# A nanobody interface on a Planctomycetota CYTH protein

## The covered surface

The binder covers a patch where helices, strands and a loop of the target meet, a largely hydrophobic surface bordered by arginines. The target is a CYTH domain-containing protein from Planctomycetota, possibly one domain of it, and the binder is a nanobody. All structures and binding effects here are computational predictions, with no experimental measurement behind them.

Target: MSAEIERVYLLRALPTPLPHGEVWRIDQGYLPLAPVAPYQLEGRLRRITHSDGSIEHIHTIKSGIGLVRQEIERSIDPETFAREWPRTIGRRLEKVRTRISVGDRLWEIDQFTQIPLVLAECELPSTDAPLDIPDWLAPFIVREVTEEPAFRNAELALRSGLLTGQ

Starting nanobody: EVQLQASGGGFVQPGGSLRLSCAASGSISDILIMGWFRQAPGKEREFVSAIFLEVEDGSYYADSVKGRFTISRDNSKNTVYLQMNSLRAEDTATYYCAPVESGLRADEYDYWGQGTQVTVSS

In silico complex, binder last:
Amino acid sequence: MSAEIERVYLLRALPTPLPHGEVWRIDQGYLPLAPVAPYQLEGRLRRITHSDGSIEHIHTIKSGIGLVRQEIERSIDPETFAREWPRTIGRRLEKVRTRISVGDRLWEIDQFTQIPLVLAECELPSTDAPLDIPDWLAPFIVREVTEEPAFRNAELALRSGLLTGQ
Amino acid sequence: EVQLQASGGGFVQPGGSLRLSCAASGSISDILIMGWFRQAPGKEREFVSAIFLEVEDGSYYADSVKGRFTISRDNSKNTVYLQMNSLRAEDTATYYCAPVESGLRADEYDYWGQGTQVTVSS
């Protein structure tokens, strides 16, 4: 289990121009919660399609909300992914992630393809690390949403299922 | 504390129109998506329409109402509207406005509030 420290921003639109970065197509879905005393952990399946066509399959468990979250992440084989993926029906999202290096920071700009949201995320080395907002990004920020549960991807996946005709 | 109040229901003939309003007493800045839901007697509550409050072009409709209903918002008044045109008997229901998560979760706080009755009858 490792901690992930990141800040998340709601954008009014995809930045234009968007600096060059590595582009991922992400399909992800959330497994049904099962009672596990004393804790409930969120389970996620993710397929990443890279620009060269290569594919990764990842299983992640996250706990916590906000700036610091605990996670356990592992690569899984395509057969395991295919077997479990149907369990995520109604709890899926799709996004295009552009990964842009700015100094020693990595910015990830997520454009969701089924709902009209764009988020910017930046992982930090510590909870008190300074974070300068790049000039190309700043005009597009509506507000920081790091602590807002409605912007967790699990919550967005449920809403996407409802809104897109389920 | 945010309170949501749906209003504007009434009796109307088939083919008629009504405009529903959903007003918040307080701030809705922490609500990402506002939804309209309806429940007819003896039926389950169902999704009607939703709108994103902080982004452009984020309106959604159930298939049964597409082309007839239009959702809109006036952020200066903290109000969401549902314009219902070409009403049919099957649109008869109590209509509720709520954050969209209220339609997805049975185990959280339920913001259904008082609904407004729409009755379409000849």
């Amino acid at each position: 289990m490792s901690a992930e420290i990141e800040r998340v921003y709601l954008l009014r639109a995809l930045p234009t121009p968007l600096p060059h970065g590595e582009v991922w197509r992400i399909d992800q879905g959330y497994l049904p919660l099962a009672p596990v005393a004393p804790y409930q952990l969120e389970g996620r399946l993710r397929r990443i399609t890279h620009s060269d066509g290569s594919i990764e399959h990842i299983h992640t468990i996250k706990s916590g909300i906000g700036l610091v979250r605990q996670e356990i992440e592992r690569s899984i084989d395509p057969e395991t992914f295919a077997r479990e993926w149907p369990r995520t029906i109604g709890r899926r999202l799709e996004k295009v992630r552009t990964r842009i290096s700015v100094g020693d920071r990595l910015w990830e700009i997520d454009q969701f393809t089924q709902i009209p949201l764009v988020l910017a995320e930046c992982e930090l080395p510590s909870t008190d690390a300074p974070l300068d907002i790049p000039d190309w990004l700043a005009p597009f920020i509506v507000r920081e949403v790091t602590e807002e549960p409605a912007f967790r991807n699990a919550e967005l996946a449920l809403r996407s299922g409802l809104l897109t005709g389920q | 504390e945010v309170q949501l109040q749906a209003s504007g229901g009434g009796f109307v003939q088939p083919g008629g129109s009504l405009r529903l309003s959903c007003a918040a007493s307080g701030s809705i800045s922490d609500i990402l998506i506002m939804g309209w839901f309806r429940q007819a007697p003896g039926k389950e509550r169902e999704f009607v329409s939703a709108i994103f409050l902080e982004v452009e072009d984020g309106s959604y409709y159930a298939d049964s109402v597409k082309g007839r209903f239009t959702i809109s918002r006036d952020n200066s008044k903290n109000t969401v509207y549902l314009q219902m045109n070409s009403l049919r008997a099957e649109d008869t229901a109590t209509y509720y406005c709520a954050p969209v998560e209220s339609g997805l979760r049975a185990d959280e706080y339920d913001y259904w509030g008082q609904g407004t009755q729409v009755t379409v009858s000849s």

Numbering runs sequentially along each chain and follows no antibody scheme. At the start, binder F52 and Y60 lie against the target's P116 region, binder F47 and L104 rest on target L162, and binder E54 and E101 form salt bridges with target R143 and R159, respectively. Each round edits the incumbent, the best design so far.

## The CDR loops over the helices and strands

Round 1 makes S29R in CDR1 and L104F in CDR3. Benchmarked against the incumbent, the variant ranks far lower for predicted binding. Binder S29 only grazes target R143, while L104 sits against target L162. The variant has no reliable placement, so repulsion between arginines and crowding by the new ring are only possible explanations.

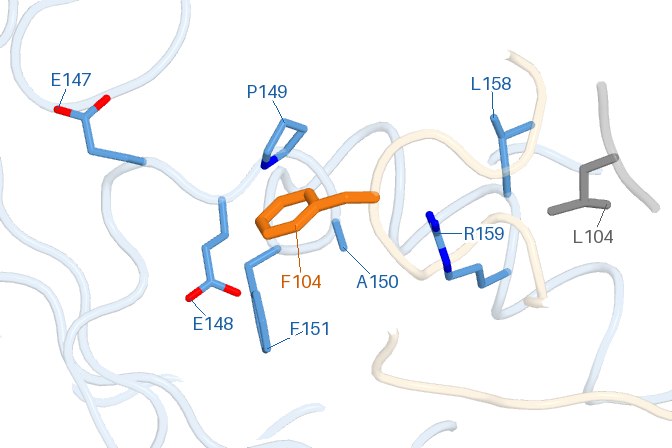
L104F near target F151, L158 and R159, overlaid on the incumbent's pose, with the old side chain gray, the new one orange and target residues blue. Only one of the repeated predictions is pictured each time, with dashes for its possible hydrogen bonds; a bond that most other predictions lack is treated as absent in the text.

Round 2 edits CDR2 with F52L and E54D. With both in place, predicted binding falls steeply. Binder F52 spans target I115, P116, L117 and L163, and E54 pairs with R143. Both replacements are smaller and may fall short of those partners, though the resulting complex is too uncertain to tell.

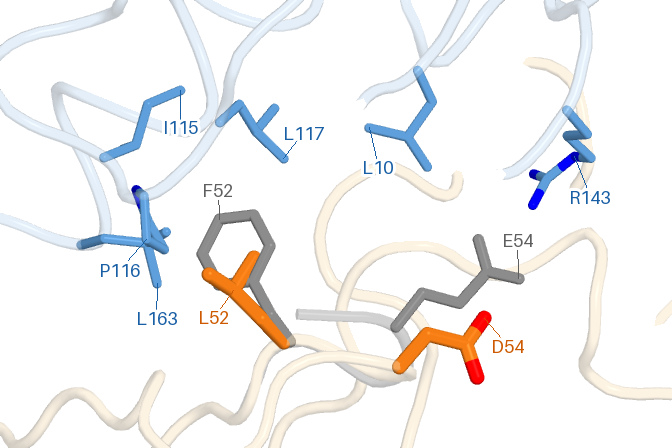
F52L and E54D overlaid on the incumbent's pose, near target P116, L117 and R143.

Round 3 combines F52E and L104Y. Under these edits, the interface is expected to become much weaker. No dependable pose emerges. Glutamate would bring a charge into the hydrophobic site of binder F52, and tyrosine would put a larger, more polar group against target L162. Either could be costly.

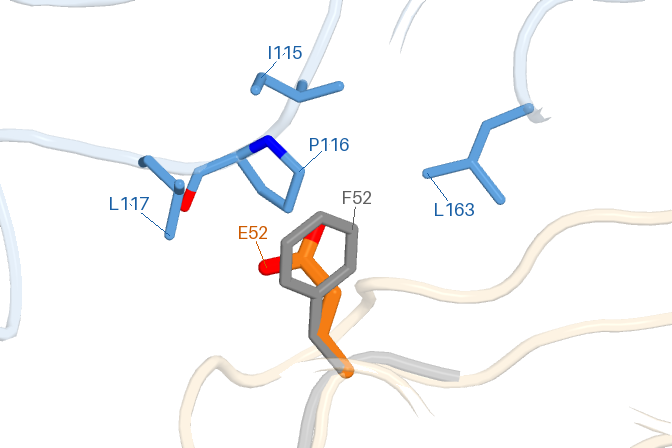
F52E overlaid on the incumbent's pose, beside target I115, P116, L117 and L163.

Round 4 introduces I33V in CDR1 and V100R in CDR3. Note: the pair is expected to weaken the complex greatly. Binder I33 leans on target R159, and V100 lightly brushes R159 and L162. The variant's position is unresolved, but valine may lose some packing and the added arginine may repel R159.

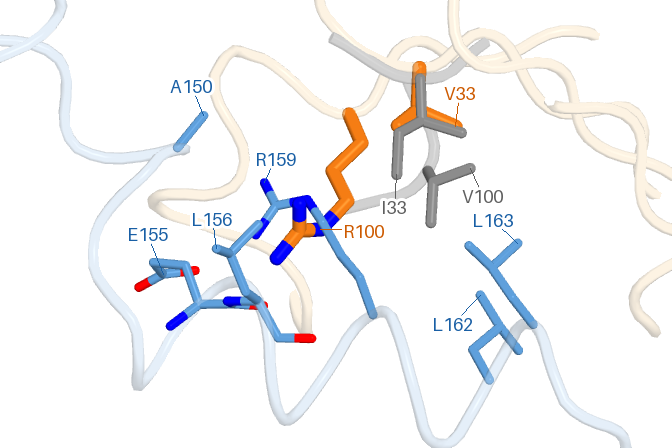
V100R and I33V overlaid on the incumbent's pose, near target R159, L162 and L163.

## Around target E155, R159 and P116

Round 5 makes E56D in CDR2 and R105H in CDR3. Compared with the incumbent, the variant ranks about equally for predicted binding. Binder residue 56 skims target P116 as either acid. R105 has no lasting partner, whereas H105 hydrogen-bonds to target E155. That bond brings no evident net gain, and neither edit is kept.

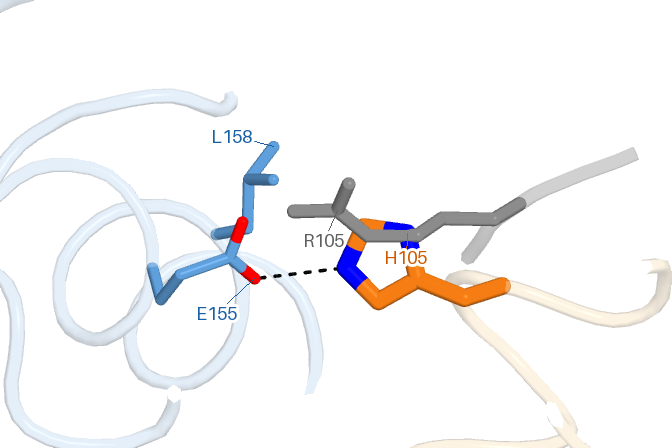
R105H beside target E155 and L158.

Round 6 pairs I33E with G58A in CDR2. With these in place, predicted binding rises sharply. Binder E33 forms a salt bridge with target R159, where isoleucine offers only packing, and A58 settles against target P116, which glycine hardly reaches. Nearby, binder V55 moves from P116 to target L10 and R12, Y60 gains contact with R159, and F52 loses I115 and L163.

Charge pairing and a well-placed methyl group are both plausible causes, and their shares cannot be separated. The variant becomes the incumbent.

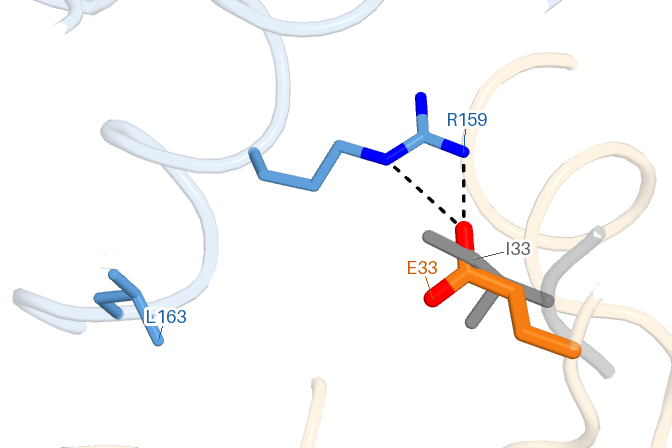
I33E beside target R159 and L163.

Round 7 changes CDR2 with F52M and S59V. Under this pair, the modelled interface becomes much weaker. Binder F52 now rests on target P116 and L117, with S59 at the fringe of P116. The variant cannot be placed with confidence. Flexible methionine may be a poor substitute for a flat ring, though valine could also disturb the loop.

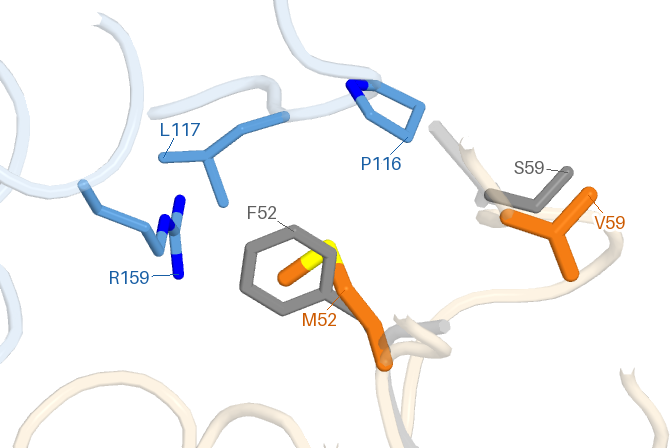
F52M and S59V with target P116, L117 and R159.

Round 8 stays in CDR2 with V55Y and A58M. Note: these edits are expected to weaken the complex severely. Binder V55 lies against target L10 and R12, and A58 against P116. Both replacements are much bulkier, which suggests crowding, but there is no trustworthy pose to confirm it.

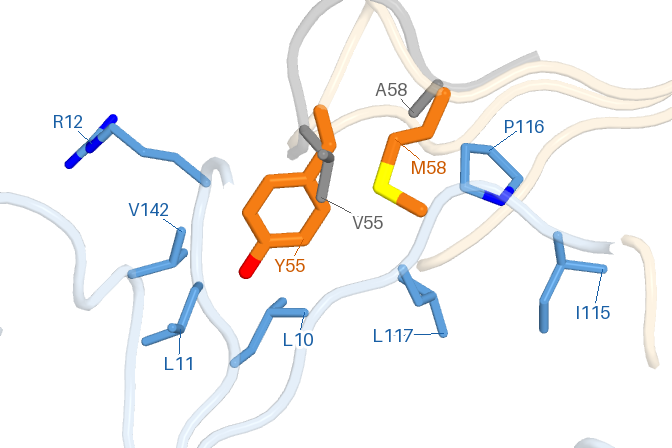
V55Y and A58M overlaid on the incumbent's pose, near target L10, R12 and P116.

## The R143 edge and the helical face

Round 9 makes E54H in CDR2 and G103V in CDR3. Set against the incumbent, the variant ranks higher for predicted binding. Binder H54 gives up the salt bridge to target R143 and only brushes V142 and R143. Residue 103 has no persistent target contact before or after, and binder Y60 loses its contact with R159.

The contacts do not explain the gain, although they suggest that the bridge is dispensable here. Both edits join I33E and G58A in the new incumbent.

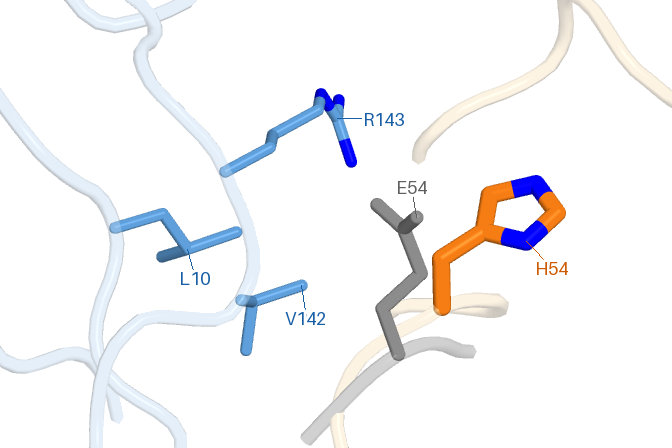
E54H beside target L10, V142 and R143.

Round 10 combines L32D in CDR1 with L104Q. With both in place, predicted binding drops a long way. Binder D32 keeps leucine's contact with target F151 and bridges to R143, but sits close to the similarly charged E148. Binder L104 covers target L158, R159 and L162, whereas Q104 keeps only R159 of these, hydrogen-bonding to it and to the E155 backbone. Binder E56 also gains a backbone hydrogen bond with target R12, and V100 meets R159.

The added polar bonds apparently fail to repay the lost hydrophobic packing, the charge repulsion, or both.

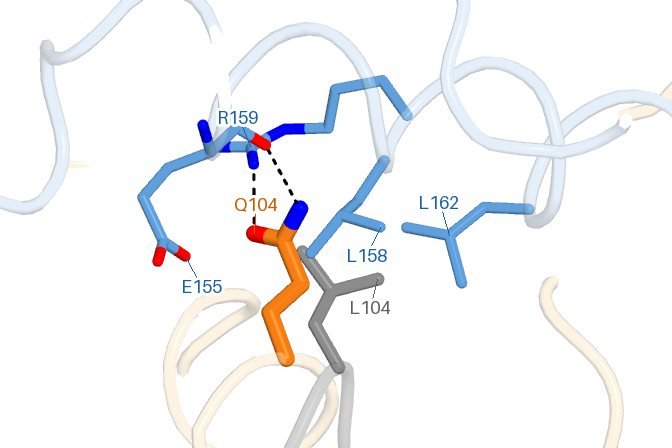
L104Q among target E155, L158, R159 and L162.

## Contacts at target L10, P116 and the helices

Round 11 makes V55Y and R105N. Under these edits, the interface is predicted to become far weaker. Binder V55 rests on target L10, while R105 only skims E155. No clear binding arrangement is found. V55Y also features in round 8, which makes the large ring the likelier problem, although it is never tested alone.

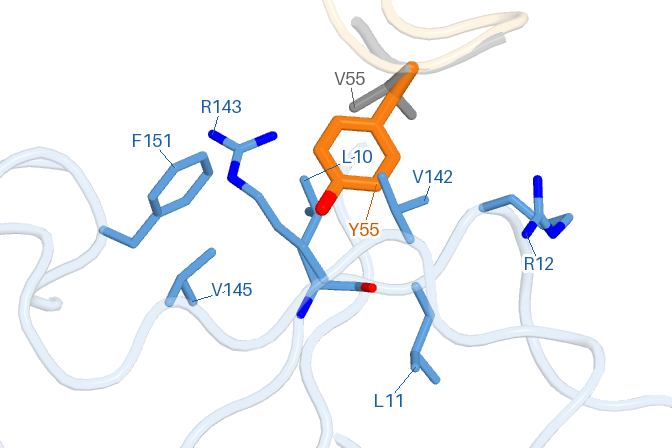
V55Y overlaid on the incumbent's pose, near target L10, R12 and V142.

Round 12 introduces V55Q and S59K. Note: the combination is expected to weaken the complex substantially. Its geometry is uncertain. Glutamine would replace the binder's compact hydrophobic contact on target L10 with a longer polar one, and lysine would add length and charge near P116.

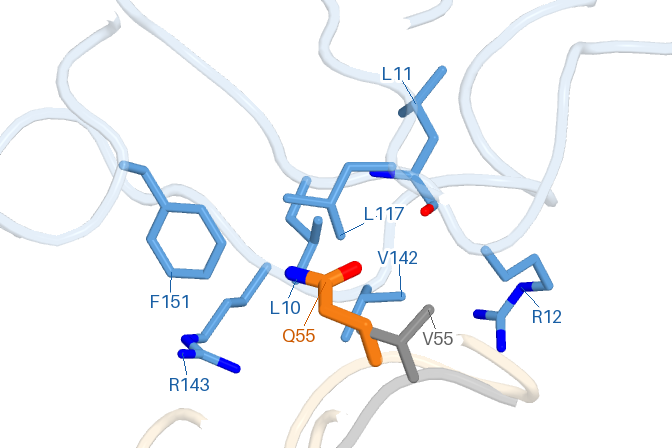
V55Q overlaid on the incumbent's pose, near target L10, L117 and V142.

Round 13 edits CDR3 with E101M and L104R. Measured against the incumbent's prediction, the variant ranks far lower for computed binding. Binder E101 by now rests on target A150, and L104 on L158, R159 and L162. The variant finds no convincing pose. Removing an acid and adding a base makes the loop more positive, which probably suits the surroundings of R159 poorly.

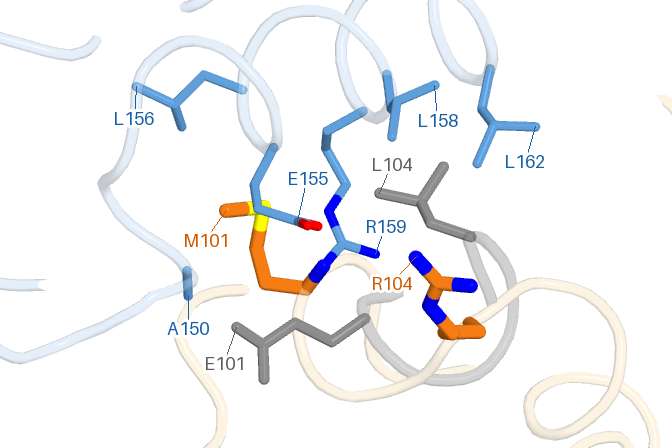
E101M and L104R near target A150, L158, R159 and L162.

Round 14 makes F52G and S59D. With these in place, predicted binding falls heavily. Glycine removes the binder ring that covers target P116 and L117, and aspartate adds a charge near P116. Lost packing is a reasonable inference, though the variant's placement is unreliable.

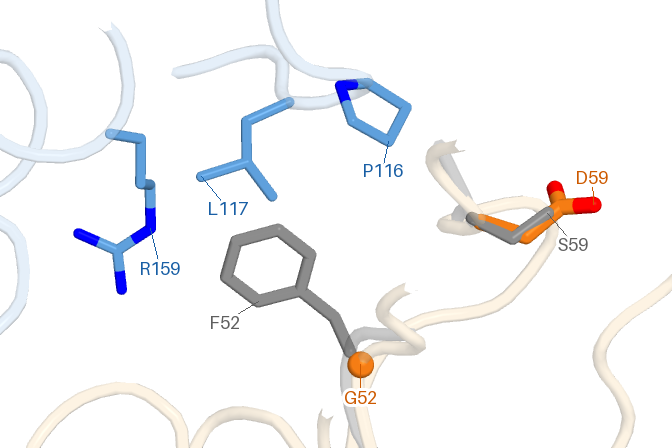
F52G and S59D overlaid on the incumbent's pose, with target P116, L117 and R159.

Round 15 pairs L32F with V55P. Under this pair, the modelled interface becomes much weaker. Binder L32 contacts target F151, and V55 contacts L10. Both replacements are nonpolar, so shape may be at issue: phenylalanine needs more room, and proline restricts the CDR2 backbone. The modelled complex is too doubtful to distinguish these.

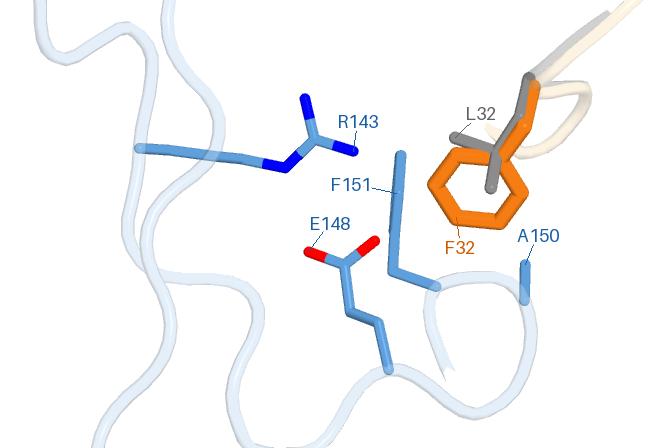
L32F overlaid on the incumbent's pose, near target R143, E148, A150 and F151.

Round 16 makes A58N and S59L. Note: these edits are expected to weaken the complex markedly. Binder A58 fits against target P116, and S59 just reaches it. The variant has no well-defined pose, but enlarging both residues may crowd this part of the interface.

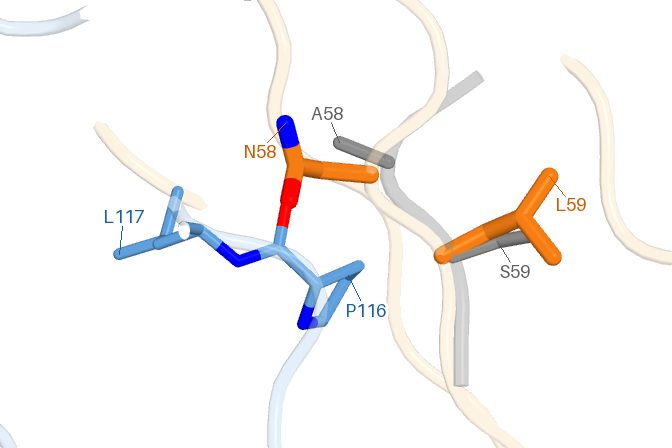
A58N and S59L overlaid on the incumbent's pose, beside target P116 and L117.

## What the target wants from a binder

The best design is the round 9 variant, carrying I33E, E54H, G58A and G103V. It has a confidently modelled interface and is predicted to bind far better than the start.

Final nanobody: EVQLQASGGGFVQPGGSLRLSCAASGSISDILEMGWFRQAPGKEREFVSAIFLHVEDASYYADSVKGRFTISRDNSKNTVYLQMNSLRAEDTATYYCAPVESVLRADEYDYWGQGTQVTVSS

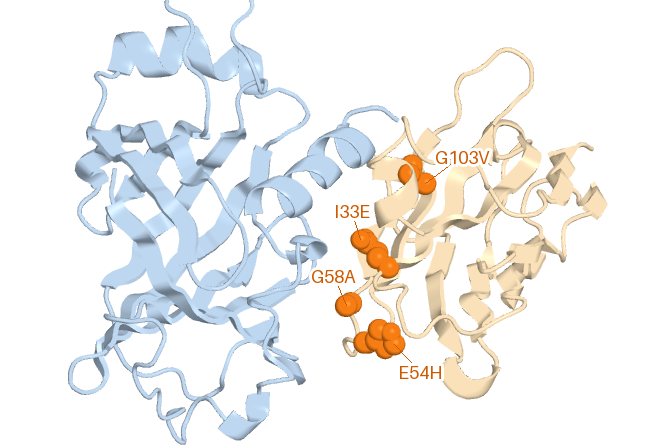
The whole final complex, with the target pale blue, the binder pale orange and side chains that differ from the start as orange spheres.

The predictions favor closely fitted hydrophobic packing with an acid facing target R159, supplied here by binder E33. Because edits come in pairs, each preference for a single position is an inference.

Target P116 and L117 appear to want the aromatic ring of binder F52, with a small A58 beside P116. Target L10 suits the compact V55, F151 suits L32, and the helical L158, R159 and L162 suit L104. The unedited framework residues F47 and Y60 extend the cover over L162, L163 and the P116 loop, while binder E101 rests on A150.

The predictions argue against replacing F52, enlarging binder residues 55, 58 or 59, placing rings or polar groups at 32 or 104, and adding positive charge near target R159. Extra polar bonds to target R143 or E155 bring no demonstrated benefit and are not worth trading hydrophobic packing for.